# Nanobody design against a Microbacteriaceae tail assembly chaperone

Target, the tail assembly chaperone (possibly a single domain of it): MSETPTAVQALQIKAKSRPALVVEYDGTEYTLPGRVPPEIMTIQAQNKKPKNPAKDVQEQWQRDLGVATMDKFLELVVPEDLRAAVDLEDLETVFEHWAEHVGLGESKDSKN

Starting nanobody, numbered sequentially rather than by an antibody scheme: QVQLQESGGGLVQPGGSLRLSCAASGTVSLSRTVGWYRQAPGKERELVASIIIGIFTNYAESVEGRFTISRDNVKNTLYLQMNSLKPEDTAMYYCRDLRTDSWGQGTQVTVSS

Computed backbone of the complex, before any changes:
């Protein structure tokens, strides 16, 4: 019988996140997380660019990708009370600032 | 209500480079879903590159690796860096805000020896 646990050196990973982002909207402060949920990171893989698309298909794909991402942003990042208060046009502004804060959309320019 | 103005086109030799700019004016700024399109003589307008909600970039196969789309949020300006230009890149290039479906008037790029 195997009594002695085999020691395996654990891989030590420190989660990379930035401070929470404080957003003031119409006089009220809200807090958004300083990390990108994994579901947002995988949206492009789940909404793959069609091959050889007709123009309408290509344009619909671009809209669908944007909508899918905003839906996950609302679901996973935006606090319930802010979601209830913010209109659609202002939501895009909130997303822009949050995306910049967490570094979403930055080019990975590794020169090694 | 978004009025778009392209600049930076011109005549360039094959292998050369150009950088196109697109500035928004009026009461609103460029959205985070924007793109560059082109139309060569006798051809339909085609997508060249786009940024979708500020985080996804997309390129036509014919320009991938040679062209780079970018946006400066402070200057409210969309760019297209075009390197290793080929005669088939000759076209009128248009900036588009995909959220508002607004187009610029275009800037001509001509690649000829």
């Amino acid at each position: 019988m195997s009594e002695t646990p085999t020691a395996v050196q654990a891989l030590q990973i420190k989660a990379k996140s930035r401070p929470a982002l404080v957003v003031e909207y119409d006089g009220t402060e809200y807090t958004l997380p300083g990390r990108v949920p994994p579901e947002i990171m995988t949206i492009q893989a789940q909404n793959k660019k069609p091959k050889n698309p007709a123009k309408d298909v290509q344009e619909q794909w671009q809209r669908d990708l944007g909508v899918a991402t905003m839906d996950k942003f609302l679901e996973l990042v935006v606090p319930e009370d802010l979601r209830a208060a913010v209109d659609l046009e202002d939501l895009e502004t909130v997303f822009e600032h949050w995306a910049e804060h967490v570094g979403l959309g930055e080019s990975k320019d590794s020169k090694n | 209500q978004v009025q778009l103005q392209e600049s930076g086109g011109g005549l360039v030799q094959p292998g050369g480079s150009l950088r196109l700019s697109c500035a928004a004016s009026g009461t609103v700024s460029l959205s985070r879903t924007v793109g560059w399109y082109r139309q060569a003589p006798g051809k339909e307008r085609e997508l060249v590159a786009s940024i979708i909600i500020g985080i996804f970039t997309n390129y036509a196969e014919s320009v991938e690796g040679r062209f780079t789309i970018s946006r400066d949020n402070v200057k409210n300006t969309l760019y297209l860096q075009m390197n290793s230009l080929k005669p088939e890149d000759t076209a009128m290039y248009y900036c588009r805000d995909l959220r508002t479906d607004s187009w610029g008037q275009g800037t001509q790029v001509t690649v000829s020896s």

Binding was never measured; all structures and outcomes here came from computational prediction.

## CDR2 and the target helices

Round 1 made the replacements I52M and F56V in CDR2, and the variant was predicted to bind far more weakly than its parent, the starting design. Binder I52 had packed against target W61, Q62 and L65, and F56 against target I43, Q44, L65 and T69. The variant could not be placed reliably on the target. Flexible methionine or small valine may have filled this largely hydrophobic patch poorly.

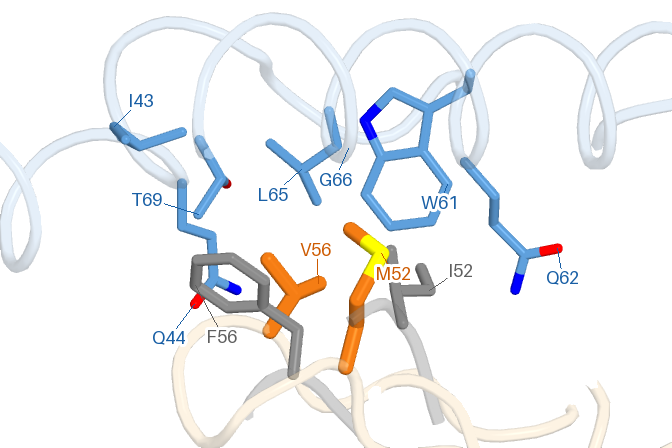
F56V and I52M near target I43, Q44, W61, Q62, L65 and T69, with old side chains gray, new ones orange and target residues blue. Only one of the repeated predictions is pictured each time, with dashes for its possible hydrogen bonds; the text goes by what most predictions agree on, which may be fewer bonds.

In round 2, the binder bearing I52F, I53L and I55L fell far short of the parent in predicted binding, and its position was uncertain. Besides I52, this changed I53, which had rested on target G66, T69 and F95, and I55, which had met target L104 and G105. All the replacements were hydrophobic, suggesting that shape mattered too.

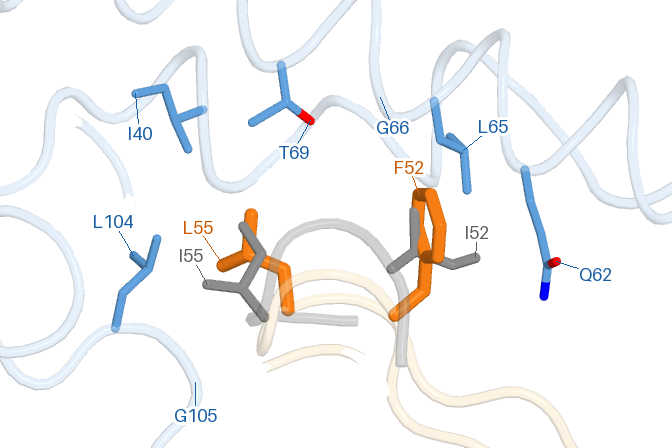
I55L and I52F near target Q62, L65, L104 and G105.

For the F56H variant of round 3, predicted affinity improved. Histidine kept phenylalanine's packing on target I43 and L65 and formed a hydrogen bond with target T69, so a ring with a polar group appeared to suit this spot. The backbone of binder T57 also bonded to target Q44. Binder E44 and R45 lost their links to target K55, and I52 left target W61, yet the variant became the parent.

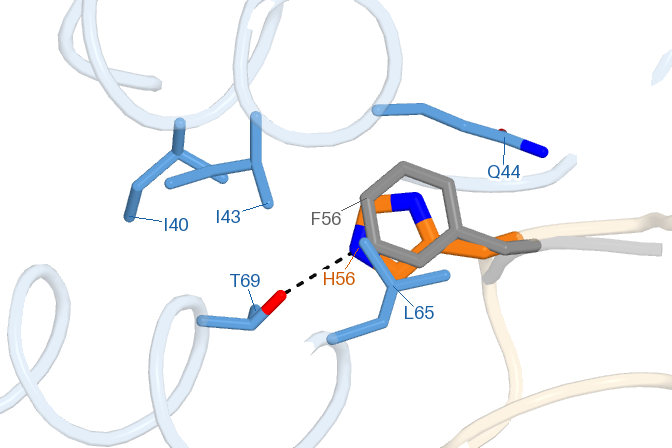
F56H near target I43, Q44, L65 and T69.

## CDR1 and position 57

Round 4's CDR1 replacement, R32K, left predicted binding about as it was. Arginine had packed against target E96 and formed a salt bridge with it. Lysine, also positive but shorter, kept only the packing, while binder N58 gained packing on target K49. The parent was retained.

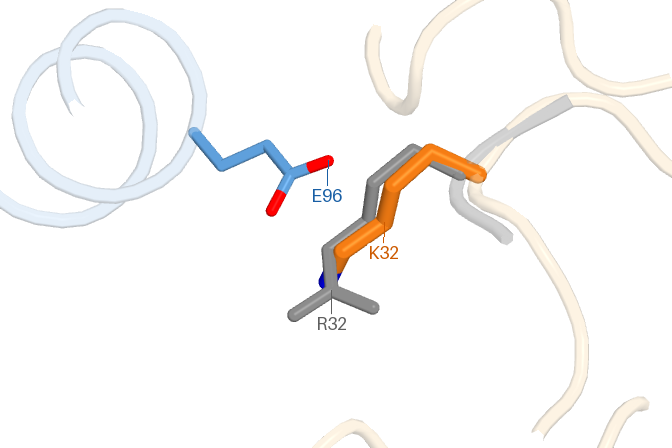
R32K beside target E96.

With S31G and R32K in round 5, the binder was predicted to hold the target about as firmly as the parent. Neither serine nor glycine at 31 made lasting contact, and this time K32 kept the salt bridge to target E96. Binder I52 regained target W61 while H56 lost target I43. Neither replacement was adopted.

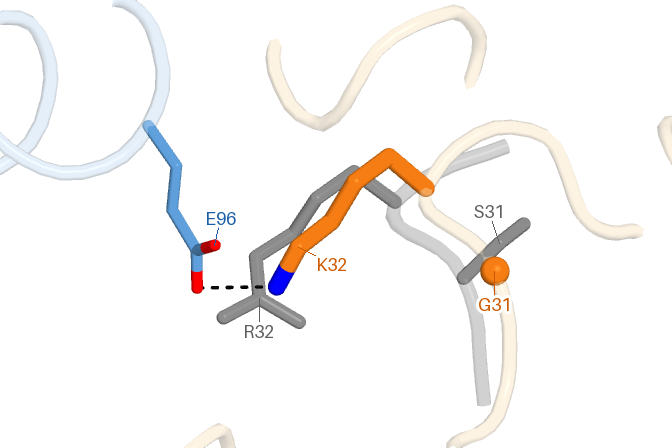
R32K and S31G, with target E96.

Round 6 combined V28I, R32K and T57I, and variant and parent were again predicted to bind alike. Binder position 28 made no steady contact either way. CDR2 position 57 kept its hydrogen bond to target Q44, which used the backbone and so did not require threonine. K32 lacked the salt bridge, and binder N58 lost its hydrogen bond to target K49. The parent stayed.

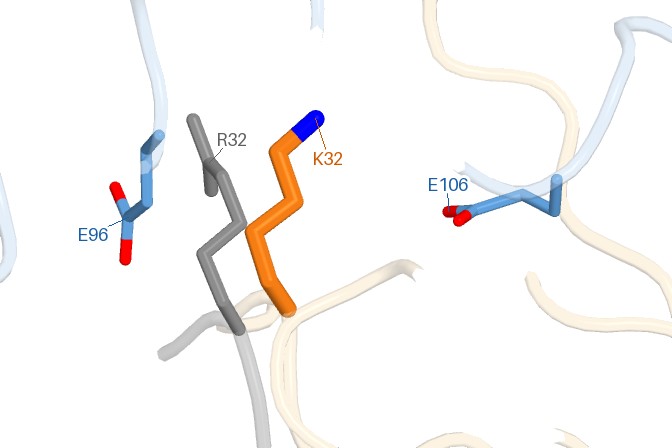
R32K with target E96 and E106.

The binder bearing V28I, S31G and T57I in round 7 underperformed the parent in the prediction. Neither CDR1 position engaged the target steadily, before or after. At 57, the backbone bond to target Q44 faded to a marginal contact, which may have contributed.

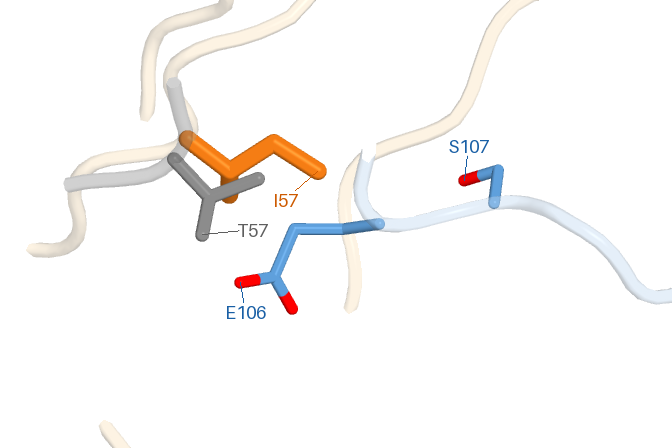
T57I near target E106 and S107.

For round 8's variant, with only V28I and S31G, predicted affinity also declined, so a drop did not require T57I. Both positions remained without steady contact, and binder I52 even regained target W61. The contacts did not explain this result.

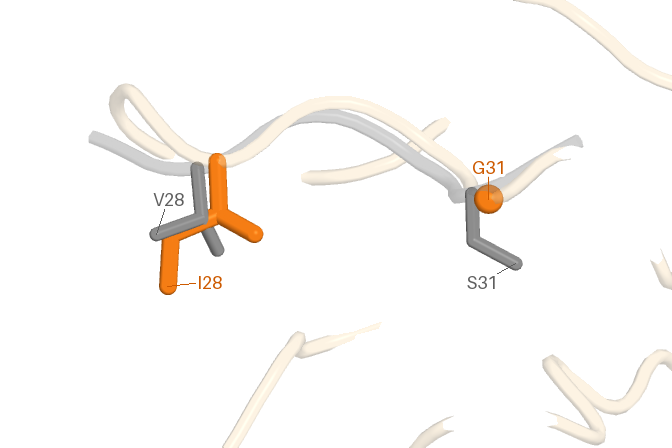
V28I and S31G, with no target residue close enough to draw.

In round 9, S31G, T57I and the CDR3 replacement T100S strengthened predicted binding. Binder I57 kept the backbone bond to target Q44 and added packing on target S107, while positions 31 and 100 had no lasting contact before or after. Framework Y37 now packed against and hydrogen-bonded to target E59, and I52 recovered target W61, although H56 lost target I43. A subtle reseating of the binder may have helped, but no single replacement could be credited. All three passed into the new parent.

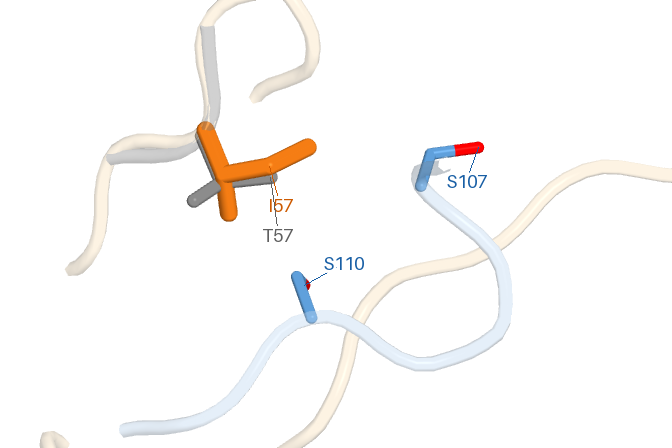
T57I near target S107 and S110.

## CDR2 and the flanking salt bridges

With I55Y, I57S and N58K in round 10, the binder was predicted to hold the target far less firmly, and no dependable complex emerged. In the parent, I55 lay against target F95, L104 and G105, I57 met target Q44 and S107, and N58 packed on target W61 and hydrogen-bonded to target K49. Tyrosine may have been too bulky, serine too small, or lysine repelled by K49.

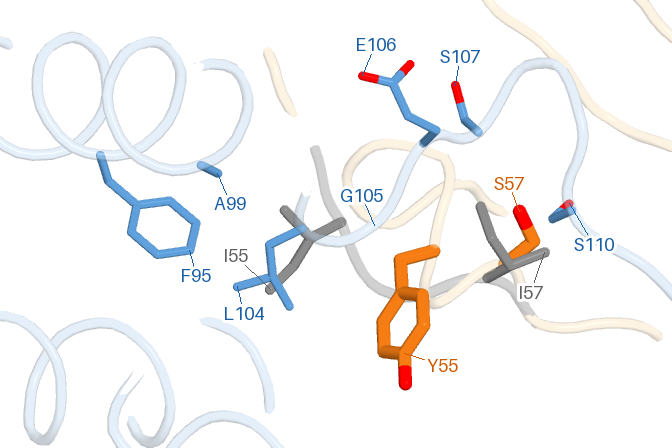
I55Y and I57S laid onto the parent's pose, near target F95, L104, G105 and S107.

Round 11 tried R32K on the current parent, and the variant was predicted to bind more weakly. As in round 4, lysine kept the packing on target E96 without the salt bridge, but now the binder shifted. Binder Y37 lost target E59 and I52 lost target W61, while R99 gained a salt bridge to target E92 and H56 regained target I43. The cost of this replacement apparently depended on the surrounding sequence.

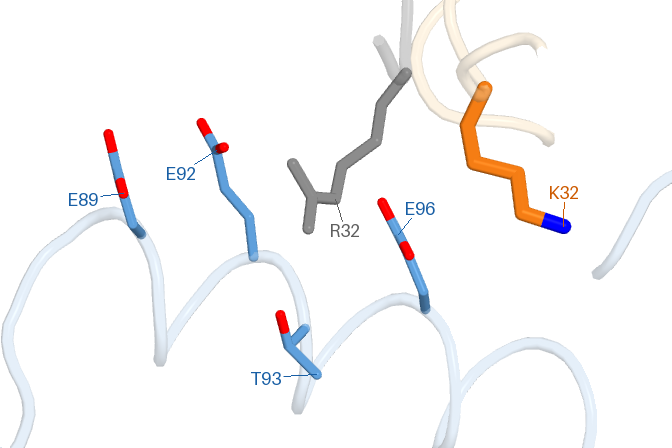
R32K near target E89, E92, T93 and E96.

The binder bearing I51A in round 12 did far worse than the parent in predicted binding, with no settled position on the target. I51 had made no steady target contact. This residue usually points into a nanobody's core, so trimming it to alanine may have removed support for CDR2.

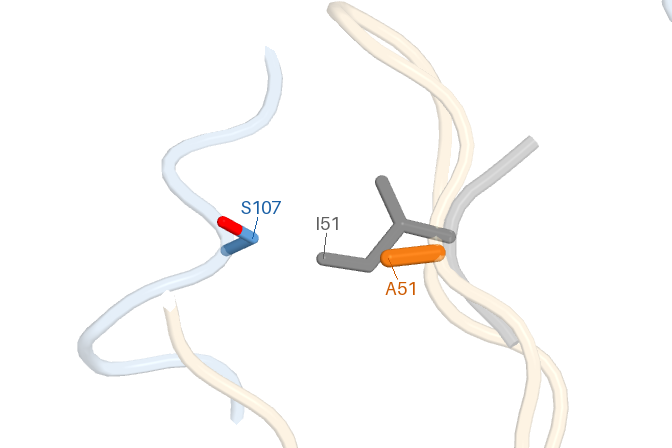
I51A laid onto the parent's pose, with target S107.

For the I52Y variant of round 13, predicted affinity fell sharply, and the complex could not be modelled with confidence. Isoleucine had sat against target W61, Q62 and L65, where tyrosine's large ring probably did not fit. Methionine and phenylalanine had also fared badly at 52, but only this round isolated the position.

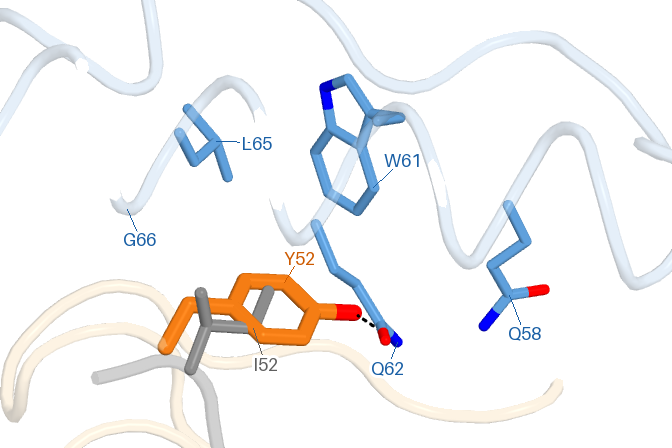
I52Y near target W61, Q62 and L65.

Round 14's CDR3 replacement, R96H, greatly weakened predicted binding. Arginine had formed a salt bridge with target E59, despite lying near the positive target K55. Histidine, shorter and mostly neutral, only grazed E59, and binder Y37 lost its hold on that residue too. Binder D101 gained a salt bridge to target K55 but came close to the like charge of E59. The target glutamate seemed to need a long, positive partner.

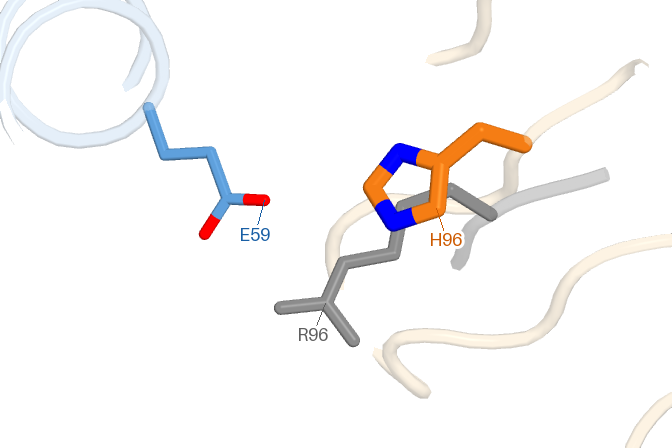
R96H beside target E59.

With R32E, I53Y and Y59S in round 15, the binder was predicted to hold the target less firmly. E32 gave up the salt bridge to target E96 and placed a negative charge near target E92, a plausible penalty. Y53 kept isoleucine's packing on target G66, T69, M70 and F95 and added a hydrogen bond to E92, while S59 preserved the backbone bond to target K49. Binder R99 also paired with E92, but Y37, I52 and I55 each lost some packing. The parent was kept.

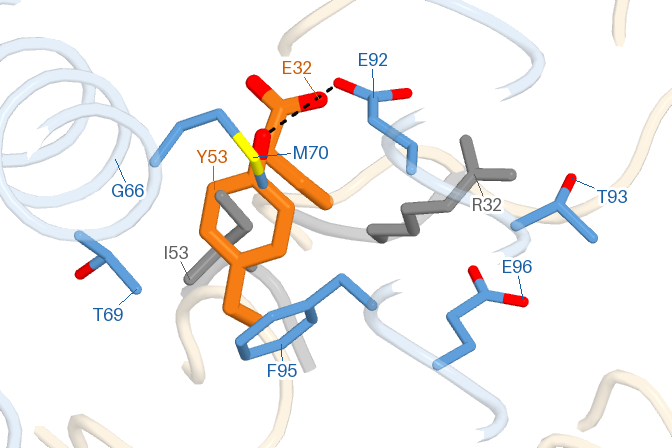
I53Y and R32E near target T69, M70, E92, F95 and E96.

## Position 56 and its surroundings

Round 16 introduced V28I and H56Y, and the variant was predicted to bind more tightly than the parent. Tyrosine retained histidine's packing on target Q44 and L65 and its hydrogen bond to target T69, and it also packed against T69. Binder I53 lost target M70, I55 lost target G105, and I57 lost its backbone bond to Q44. Since position 28 still made no steady contact, the larger polar ring was the likelier cause, though it was not tested alone. Both replacements were carried forward.

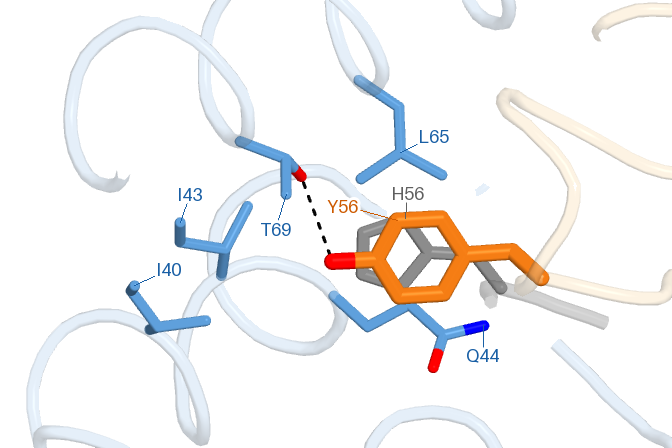
H56Y near target I43, Q44, L65 and T69.

The binder bearing S50Q, Y56K and L98P in round 17 badly underperformed the parent in the prediction, leaving its placement unresolved. Binder S50 had hydrogen-bonded to target Q62, and L98 in CDR3 had packed on target E59 and R63. Glutamine may have crowded the first site, lysine offered no ring for target L65 and T69, and proline could have distorted CDR3.

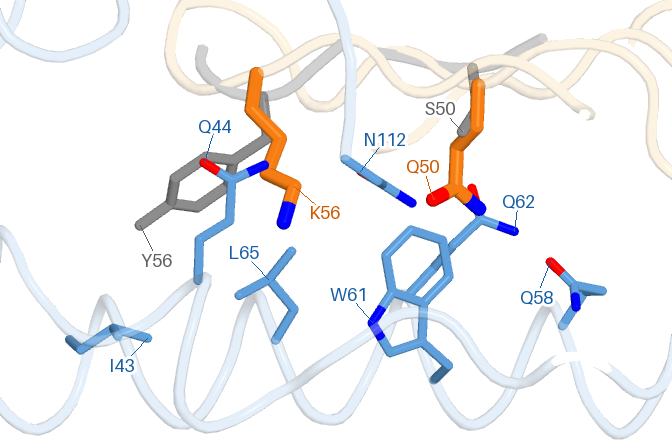
Y56K and S50Q laid onto the parent's pose, near target Q44, W61, Q62 and L65.

For round 18's variant, with S50T, Y56V and Y59D, predicted affinity dropped steeply and no reliable binding mode was found. The parent's residues had hydrogen-bonded to target Q62, T69 and K49 respectively, the last through the backbone. Valine at 56 had neither ring nor hydroxyl, but as in round 1, its effect could not be separated from the accompanying changes.

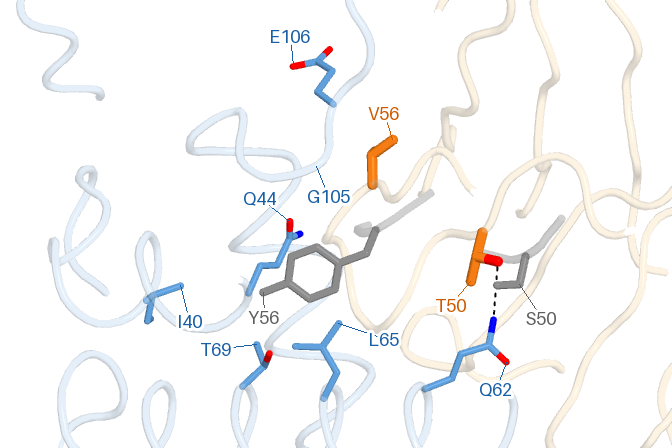
Y56V and S50T near target Q44, Q62, L65 and T69.

In round 19, Y56K, Y59T and L98Y severely weakened predicted binding, again without a trustworthy complex. They altered the residues that had met target Q44, L65 and T69, target K49, and target E59 and R63. Losing the ring at 56 was common to rounds 17 to 19, making it a likely contributor, though an unproven one.

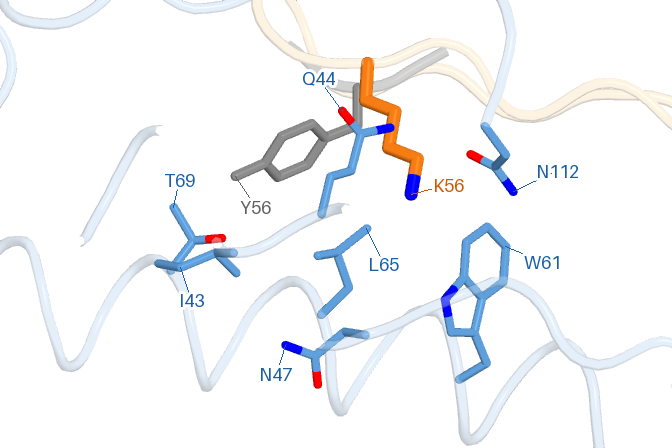
Y56K laid onto the parent's pose, near target I43, Q44, L65 and T69.

## The resulting complex

The best design was the round 16 variant, which differed from the start by V28I, S31G, F56Y, T57I and T100S. It was predicted to bind far better than the starting nanobody, and its interface was modelled with confidence.

Final sequence: QVQLQESGGGLVQPGGSLRLSCAASGTISLGRTVGWYRQAPGKERELVASIIIGIYINYAESVEGRFTISRDNVKNTLYLQMNSLKPEDTAMYYCRDLRSDSWGQGTQVTVSS

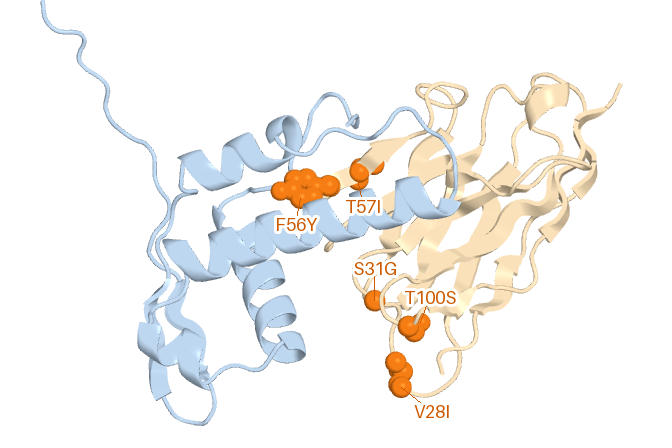
The whole final complex, with the target pale blue, the binder pale orange and the side chains that differ from the start as orange spheres.

## What the target wants from a binder

The predictions favored a closely fitted CDR2 on the target helices. That meant isoleucine at binder 52 against target W61, Q62 and L65, with isoleucines at 53 and 55 around target F95. Binder 56 did best as a ring able to hydrogen-bond to target T69: histidine outperformed phenylalanine, and the best design carried tyrosine.

Around this core, the favored design paired small polar side chains, S50 and N58, with target Q62 and K49, and the backbone of binder 59 also bonded to K49. The target's acidic residues were best met by arginines, binder R96 for target E59 and binder R32 for target E96. Binder Y37 and L98 added packing around target E59, and framework L47 and W103 rested on target Q58 and K55.

The clearest things to avoid, each predicted to be very costly on its own, were tyrosine at binder 52, histidine at 96 and alanine at 51, even though position 51 made no steady target contact. Lysine at 32 was neutral at best. Glutamate at 32 and valine or lysine at 56 also looked unfavorable, although they were only tried alongside other replacements.